Changing a minibinder against a Pseudonocardiaceae XRE-family regulator

The target was a transcriptional regulator with an XRE-family HTH domain, from Pseudonocardiaceae.

Target sequence: MLIKRTPVAGVEMSEDYDYERQAAQRLAEKINKLFEAVHPPDRGPYSNNEVEDHLMKTKDQGPTISANYLRYLRRAERMNPGAQQLRAIARFFDVDPGYLLTEDEKTQQMHEQLHKLALLRNATVHGIATRAASLDPATQKWLLQMVDTMPSREEGTRGDDNSGR

Starting minibinder: PPFWNKSLSFSQRVQLQIKRQRKFHAFMLAVLRIAAQQAAARRDADDEDDDEIERKFREALEERIREFREFEAEDAAQ

Computed backbone of the complex, before any changes:
Amino acid sequence: MLIKRTPVAGVEMSEDYDYERQAAQRLAEKINKLFEAVHPPDRGPYSNNEVEDHLMKTKDQGPTISANYLRYLRRAERMNPGAQQLRAIARFFDVDPGYLLTEDEKTQQMHEQLHKLALLRNATVHGIATRAASLDPATQKWLLQMVDTMPSREEGTRGDDNSGR
Amino acid sequence: PPFWNKSLSFSQRVQLQIKRQRKFHAFMLAVLRIAAQQAAARRDADDEDDDEIERKFREALEERIREFREFEAEDAAQ
Repeated sequence: MLIKRTPVAGVEMSEDYDYERQAAQRLAEKINKLFEAVHPPDRGPYSNNEVEDHLMKTKDQGPTISANYLRYLRRAERMNPGAQQLRAIARFFDVDPGYLLTEDEKTQQMHEQLHKLALLRNATVHGIATRAASLDPATQKWLLQMVDTMPSREEGTRGDDNSGR
Repeated sequence: PPFWNKSLSFSQRVQLQIKRQRKFHAFMLAVLRIAAQQAAARRDADDEDDDEIERKFREALEERIREFREFEAEDAAQ
């Protein structure tokens, strides 16, 4: 950080660093909102490895990003990321890259919509976990056995035969 | 892997996911309520009634699953 100094009257280097840090934090918040909101209702958020793996398998369709770099962005530990890394994230979630590349009214409206969905997903997890935890152990076992014997939803899940259970 | 309908607007995609999440939430709460009701029935019953209680609540659970699958089929048509 000290090697990026620009001498000016008043010496406002801490303000420039704080501006870039705040921009990194806003970007991290947007990226994390995508993970929290954009996934099927019957699973949790995608992992960074799942994002990398999918983008690599479809690299003929656009840019990629490594799981490590994505982790740094999500923790706001990288400043000034390249546009291609942000386009890669947008490609995975199938959203307009402008969501990550710009800060305009359209982007803010998208963020608010994703936030509402993320809140609902979180409320569902907590409501289910709270009620499941209040069941006695014998009832929890009964319910798990019933879930294991219930017919699964087919057609879209037949490729998961190795789940063997 | 992408999971939403690319032919819809962003707002339409989010609204459909909200609708699906609310239905899933209600479904899971109904499942948990059935489990609690089964536990209460077993506490009050003779050993001879255990098979009847299990059958009754299994059928209730299967009915909730059927209703949720009907919703999923109707939702997929949109």

All structures and binding outcomes here were predicted by a model, and none was measured.

1. P1M+K6P+V31A+Q38R left predicted binding about the same. Met1 only grazed the target's Tyr46 and Phe92, where the proline had packed, and Pro6 gave up the lysine's contact with target Asp94. On the first helix, Ala31 barely reached target Leu143, but the binder's Leu32 and Leu61 now packed against it, and Arg38 lay on target Trp142 as the glutamine had. The starting sequence remained the working design.

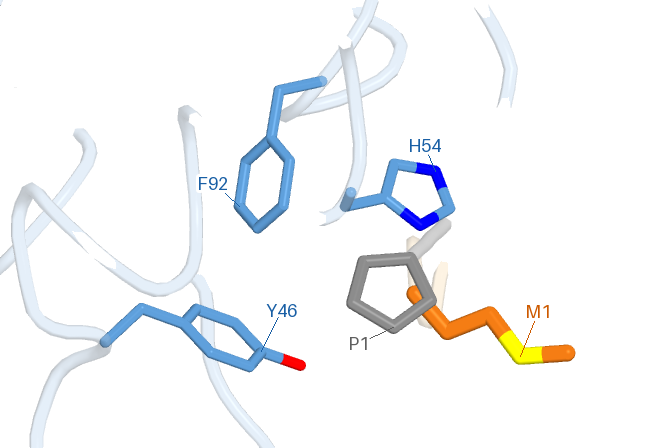
P1M near target Tyr46 and Phe92, with the old side chain gray, the new one orange and target residues blue. Throughout, dashed lines are the polar contacts of just the one model drawn; only those that persist from model to model count as bonds in the text.

2. P1L+W4Y+Q21Y+F68W ranked far worse. Leu1 and Tyr4 made no lasting contact, so the binder's N-terminal loop lost its hold on target Tyr46, Phe92, Val38 and Phe93. Tyr21 packed broadly but lacked the glutamine's hydrogen bonds to target Arg121 and Thr124. Either loss could have mattered, while position 68 stayed off the interface.

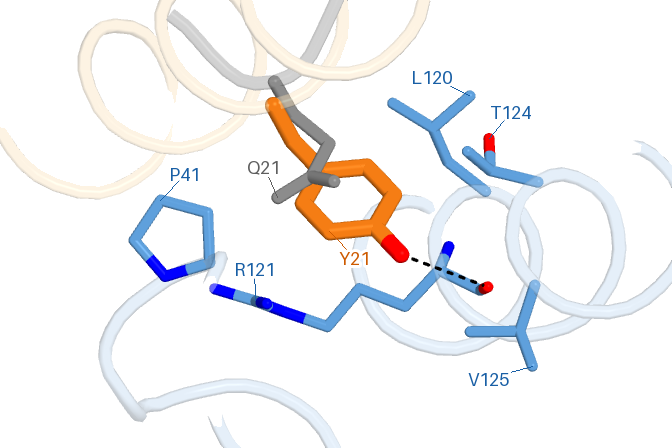
Q21Y among target Pro41, Leu120, Arg121 and Thr124.

3. With P1H+R13A+I18T+H25Q, the modelled interaction became much weaker, and the binder could not be placed reliably. Its Arg13 had made a salt bridge and a backbone hydrogen bond with target Asp94, neither possible for an alanine side chain. Threonine also offered less nonpolar surface than Ile18 to target Leu117 and Leu120. These were plausible causes, though untested separately.

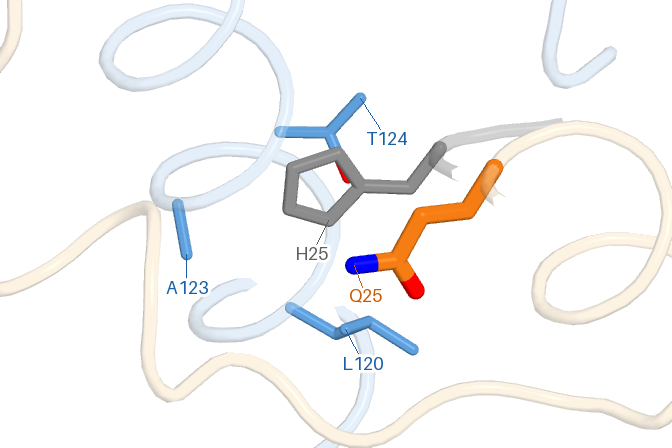
H25Q laid onto the working design's pose, near target Leu120 and Thr124.

4. Predicted binding was much weaker for Q17W+Q38S. The binder's Trp17 kept the contact with target Leu117 and reached Pro41, but lost the glutamine's hydrogen bond to Arg121. Further along the helix, the short Ser38 hardly met target Trp142, and the binder's Ala35 also came off that ring. The mutant seemed to have loosened two separate sites.

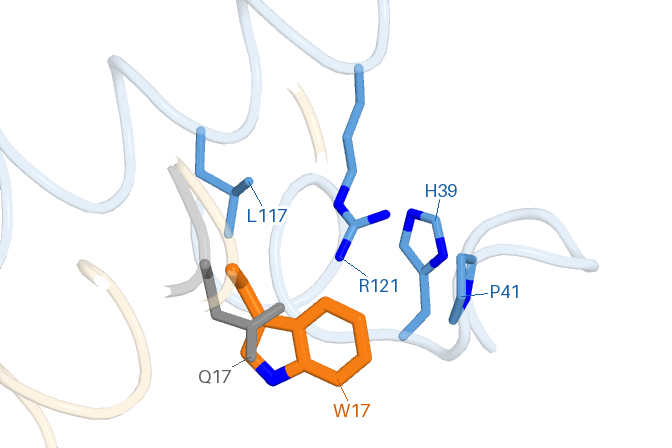
Q17W beside target Pro41, Leu117 and Arg121.

5. P1Y+Q21E+R58Y+R69Q was far less likely to bind, by the model, and gave no trustworthy complex. The binder's Gln21 had hydrogen-bonded to target Arg121 and Thr124, and its Arg69 to the backbone of target Pro151. Glutamate might have been expected to suit Arg121, but without a pose the contacts could not explain the result.

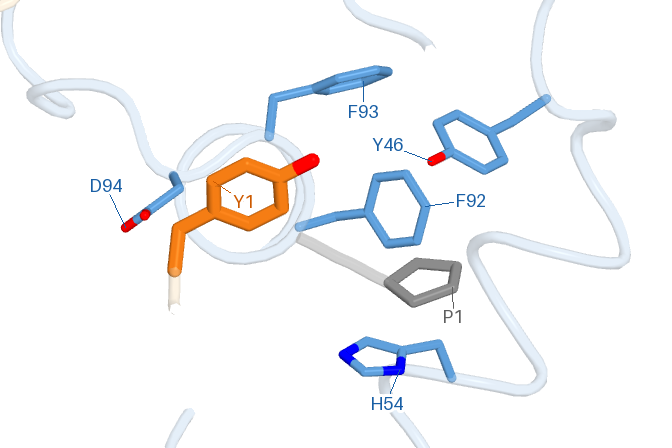
P1Y superimposed on the working design's pose, near target Tyr46 and Phe92.

6. The predicted effect of Q21W+L32Y was negative. The binder's Trp21 spread over target Leu120, Arg121, Thr124 and Val125 without the glutamine's hydrogen bonds, and neighboring Gln17 lost its own bond to Arg121. Tyr32 left target Ile128 and Ala132, where the leucine had packed, and lay against Arg131 and Leu135. Added aromatic bulk apparently did not compensate for the original fit.

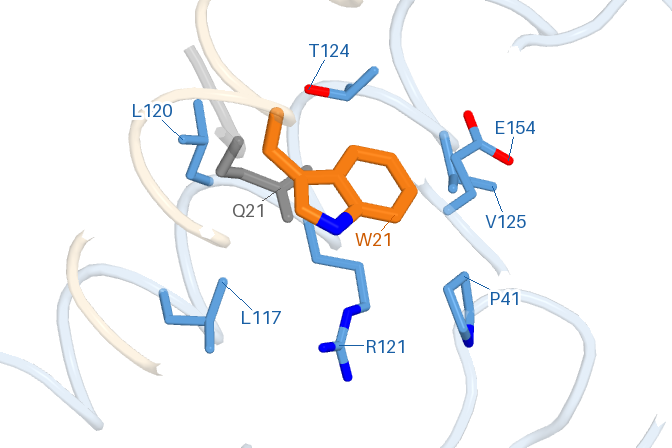
Q21W with target Leu120, Arg121, Thr124 and Val125.

7. F3L+I18M+H25A+L61M ranked better and became the working design. The binder's Met18 still covered target Leu117 and Leu120, and Ala25 still met Thr124, while Leu3 kept Val38 but released His39 and Pro40. On the second helix, Met61 held target Met146 and exchanged Met150 for Trp142, a good partner for a flexible, sulfur-containing chain. The binder's Phe24 moved from target Thr124 to Pro41, and its Gln21 lost the hydrogen bond to Thr124, which therefore looked dispensable. No single change could be credited.

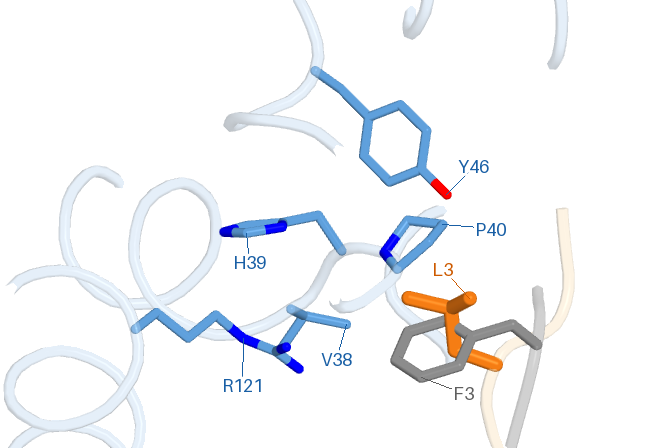
F3L near target Val38, His39 and Pro40.

8. M28R+I34H made the modelled interaction much weaker, leaving no dependable pose. The binder's Met28 had packed against target Ile128, whereas Ile34 had only brushed Trp142. Putting a charge against that nonpolar isoleucine seemed the likelier problem.

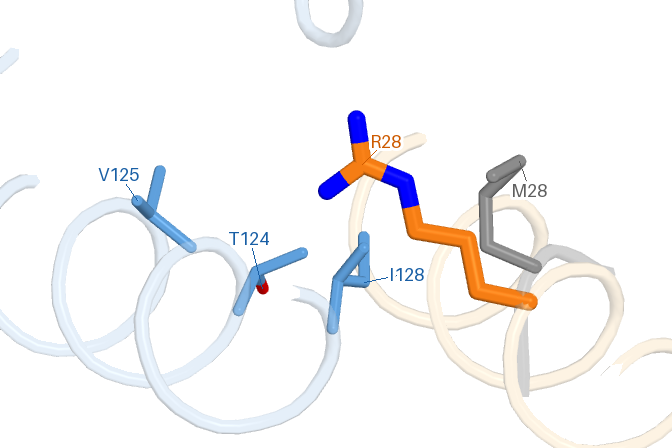
M28R placed on the working design's pose, by target Thr124, Val125 and Ile128.

9. For F10L+Q17S, predicted binding was weaker. The binder's Phe10 had spanned target Met110, Gln113 and Leu114; the smaller leucine kept only Met110 and picked up Val95. Ser17 still touched target Leu117 but made no hydrogen bond to Arg121. A large and a small replacement for Gln17 had now both lost that bond, suggesting that the amide's reach mattered.

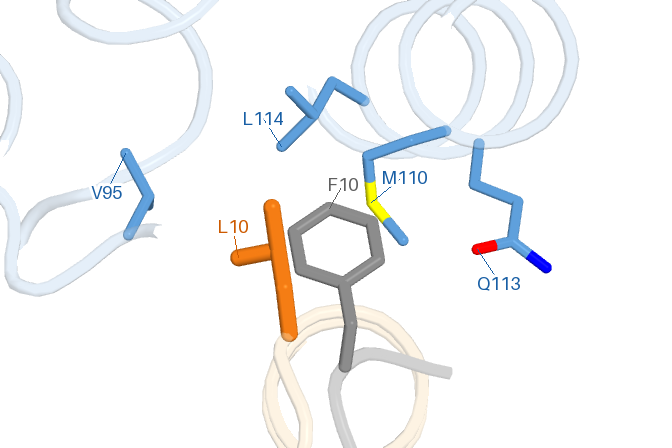
F10L among target Val95, Met110, Gln113 and Leu114.

10. V31A+Q38R had a positive predicted effect and was carried into the working design. The binder's Ala31 largely withdrew from target Leu143, and Arg38 replaced glutamine against Trp142. Arginine can lay its long chain and charged end over an aromatic ring, which may have helped, but the contacts showed no clear gain. The same pair had made no net difference in the first mutant, with other companions and a different background.

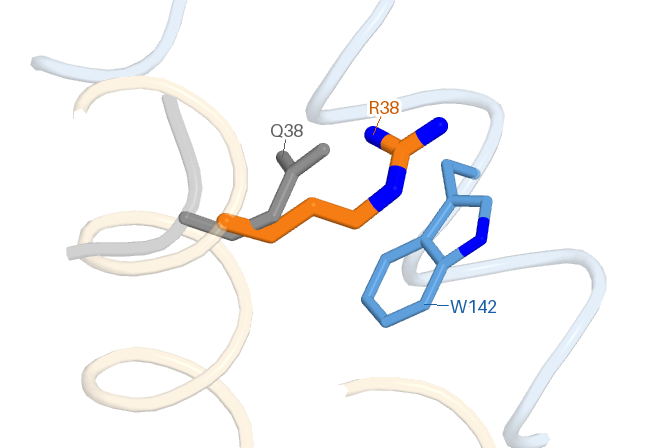
Q38R against target Trp142.

11. F24P+E54H ranked far worse, with no reliable placement on the target. The binder's Phe24 had packed on target Pro41 and Asp42, and its Glu54 had hydrogen-bonded to Trp142. Proline removed the ring and, lacking a backbone NH, probably distorted the first helix as well.

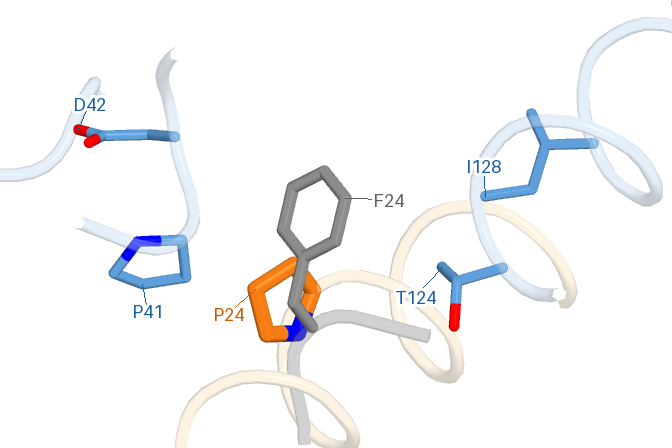
F24P near target Pro41 and Asp42.

12. By the model, R20K+M28P+A35V+A36R was much less likely to bind, and its position was again uncertain. Proline fell mid-helix, replacing the binder's methionine that had covered target Ile128. Branched Val35 may also have crowded target Trp142 and Leu143, where alanine had fitted. Binder positions 20 and 36 had made only glancing contacts.

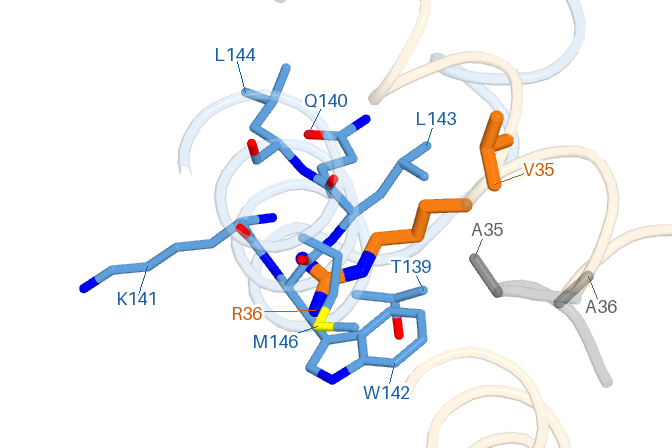
A35V and A36R overlaid on the working design's pose, near target Thr139, Trp142 and Leu143.

13. E70R+E72Q ranked essentially level, so the working design stood. Neither binder position held a lasting contact before or after. Glu72 had paired with target Arg153 in the starting design, but that salt bridge was already gone, which probably explained the tolerance.

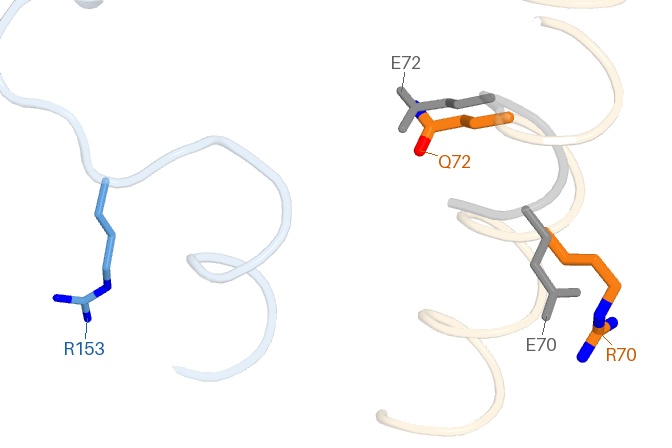
E70R and E72Q, shown with target Arg153.

14. The modelled interaction weakened with M18I+R20Y. Back to isoleucine, binder position 18 kept target Leu117 but traded Leu120 for Lys116, and Tyr20 found no stable partner. The binder's Gln21 and Phe24 both came off target Pro41, and its Arg22 sat near the like-charged target Lys116. This hinted at a less favorable seating of the helix, even though Gln21 regained its bond to target Thr124.

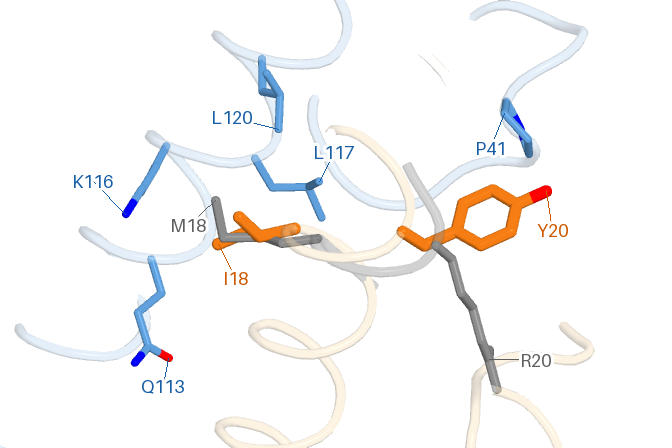
M18I and R20Y with target Pro41, Lys116, Leu117 and Leu120.

15. V14F+A31V+A36I+I65V gave weaker predicted binding despite new packing. The binder's Phe14 reached beyond target Gln113 to Lys116 and Leu117, Val31 and Ile36 packed on Leu143 and Leu135, and Val65 kept Met150. However, binder Ser11 lost its hydrogen bond to target Gln113, while binder Arg22 and Leu32 came off target Leu120 and Leu143, respectively. The bulkier side chains may have pushed their neighbors out of place.

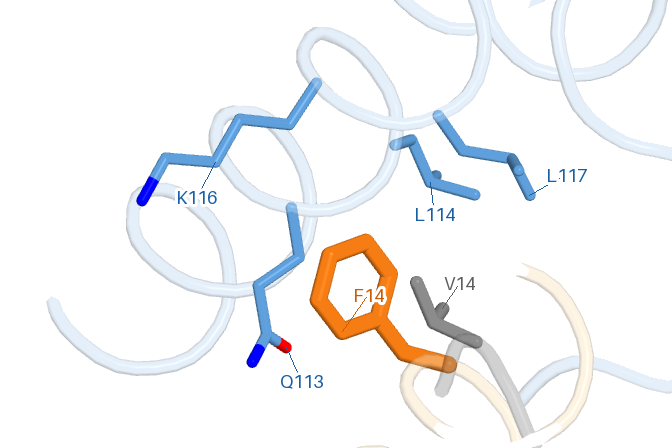
V14F beside target Gln113, Lys116 and Leu117.

16. S11Q+Q17Y+Q21I+R58Y ranked worse. The binder's Gln11 lost the serine's hydrogen bond to target Gln113. Tyr17 and Ile21 packed around target Leu117, but neither hydrogen-bonded to Arg121 as the glutamines had, and Tyr58 simply retained Met146. Trading polar bonds for packing again appeared costly.

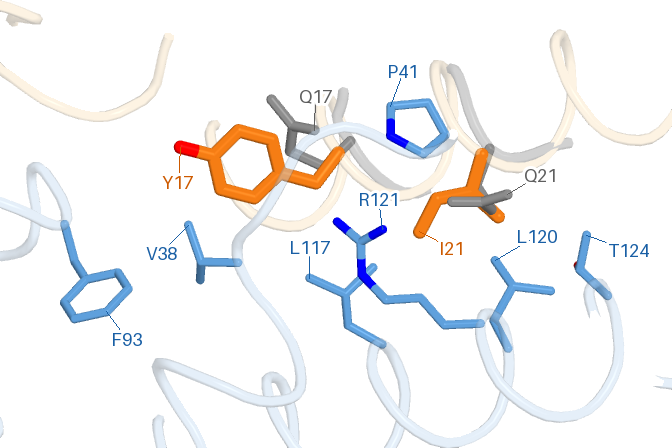
Q21I and Q17Y among target Val38, Leu117, Leu120, Arg121 and Thr124.

The best design overall carried F3L+I18M+H25A+V31A+Q38R+L61M. It ranked better than the start and had a confidently predicted interface.

Final sequence: PPLWNKSLSFSQRVQLQMKRQRKFAAFMLAALRIAAQRAAARRDADDEDDDEIERKFREAMEERIREFREFEAEDAAQ

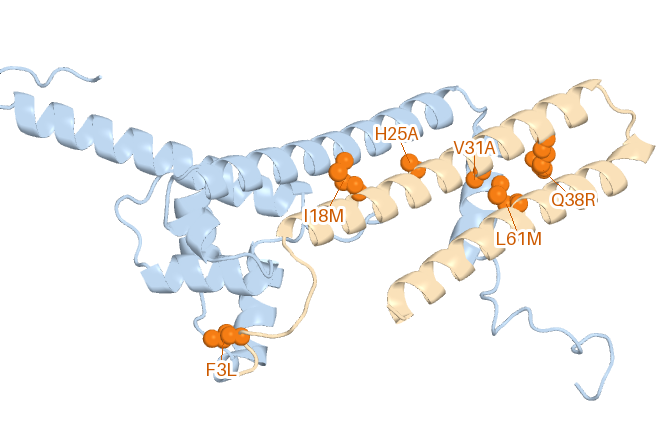
The final complex, with the target pale blue, the binder pale orange and the changed side chains as orange spheres.

The predictions favor an unbroken first helix with polar anchors set among nonpolar contacts, although every inference here rests on combined changes. The binder's Gln17 and Gln21 hydrogen-bond to target Arg121, and every mutant replacing either ranked worse. Binder Arg13 pairs with target Asp94, and Ser11 with Gln113. For packing, the model prefers the binder's Phe10 on target Met110 and Leu114, Met18 on Leu117 and Leu120, Phe24 on Pro41, and the nonpolar Met28 and Leu32 on Ile128.

Around target Trp142 and Leu143, the predictions favor small alanines at binder positions 31 and 35, with Arg38, Met61 and the hydrogen-bonding Glu54 surrounding the tryptophan. The binder's Met61 and Ile65 extend the packing to target Met146 and Met150, while its positions 70 and 72 appear tolerant. The predictions argue against prolines within the first helix, a charge facing target Ile128, and extra bulk that costs the hydrogen bonds to target Arg121 or Gln113.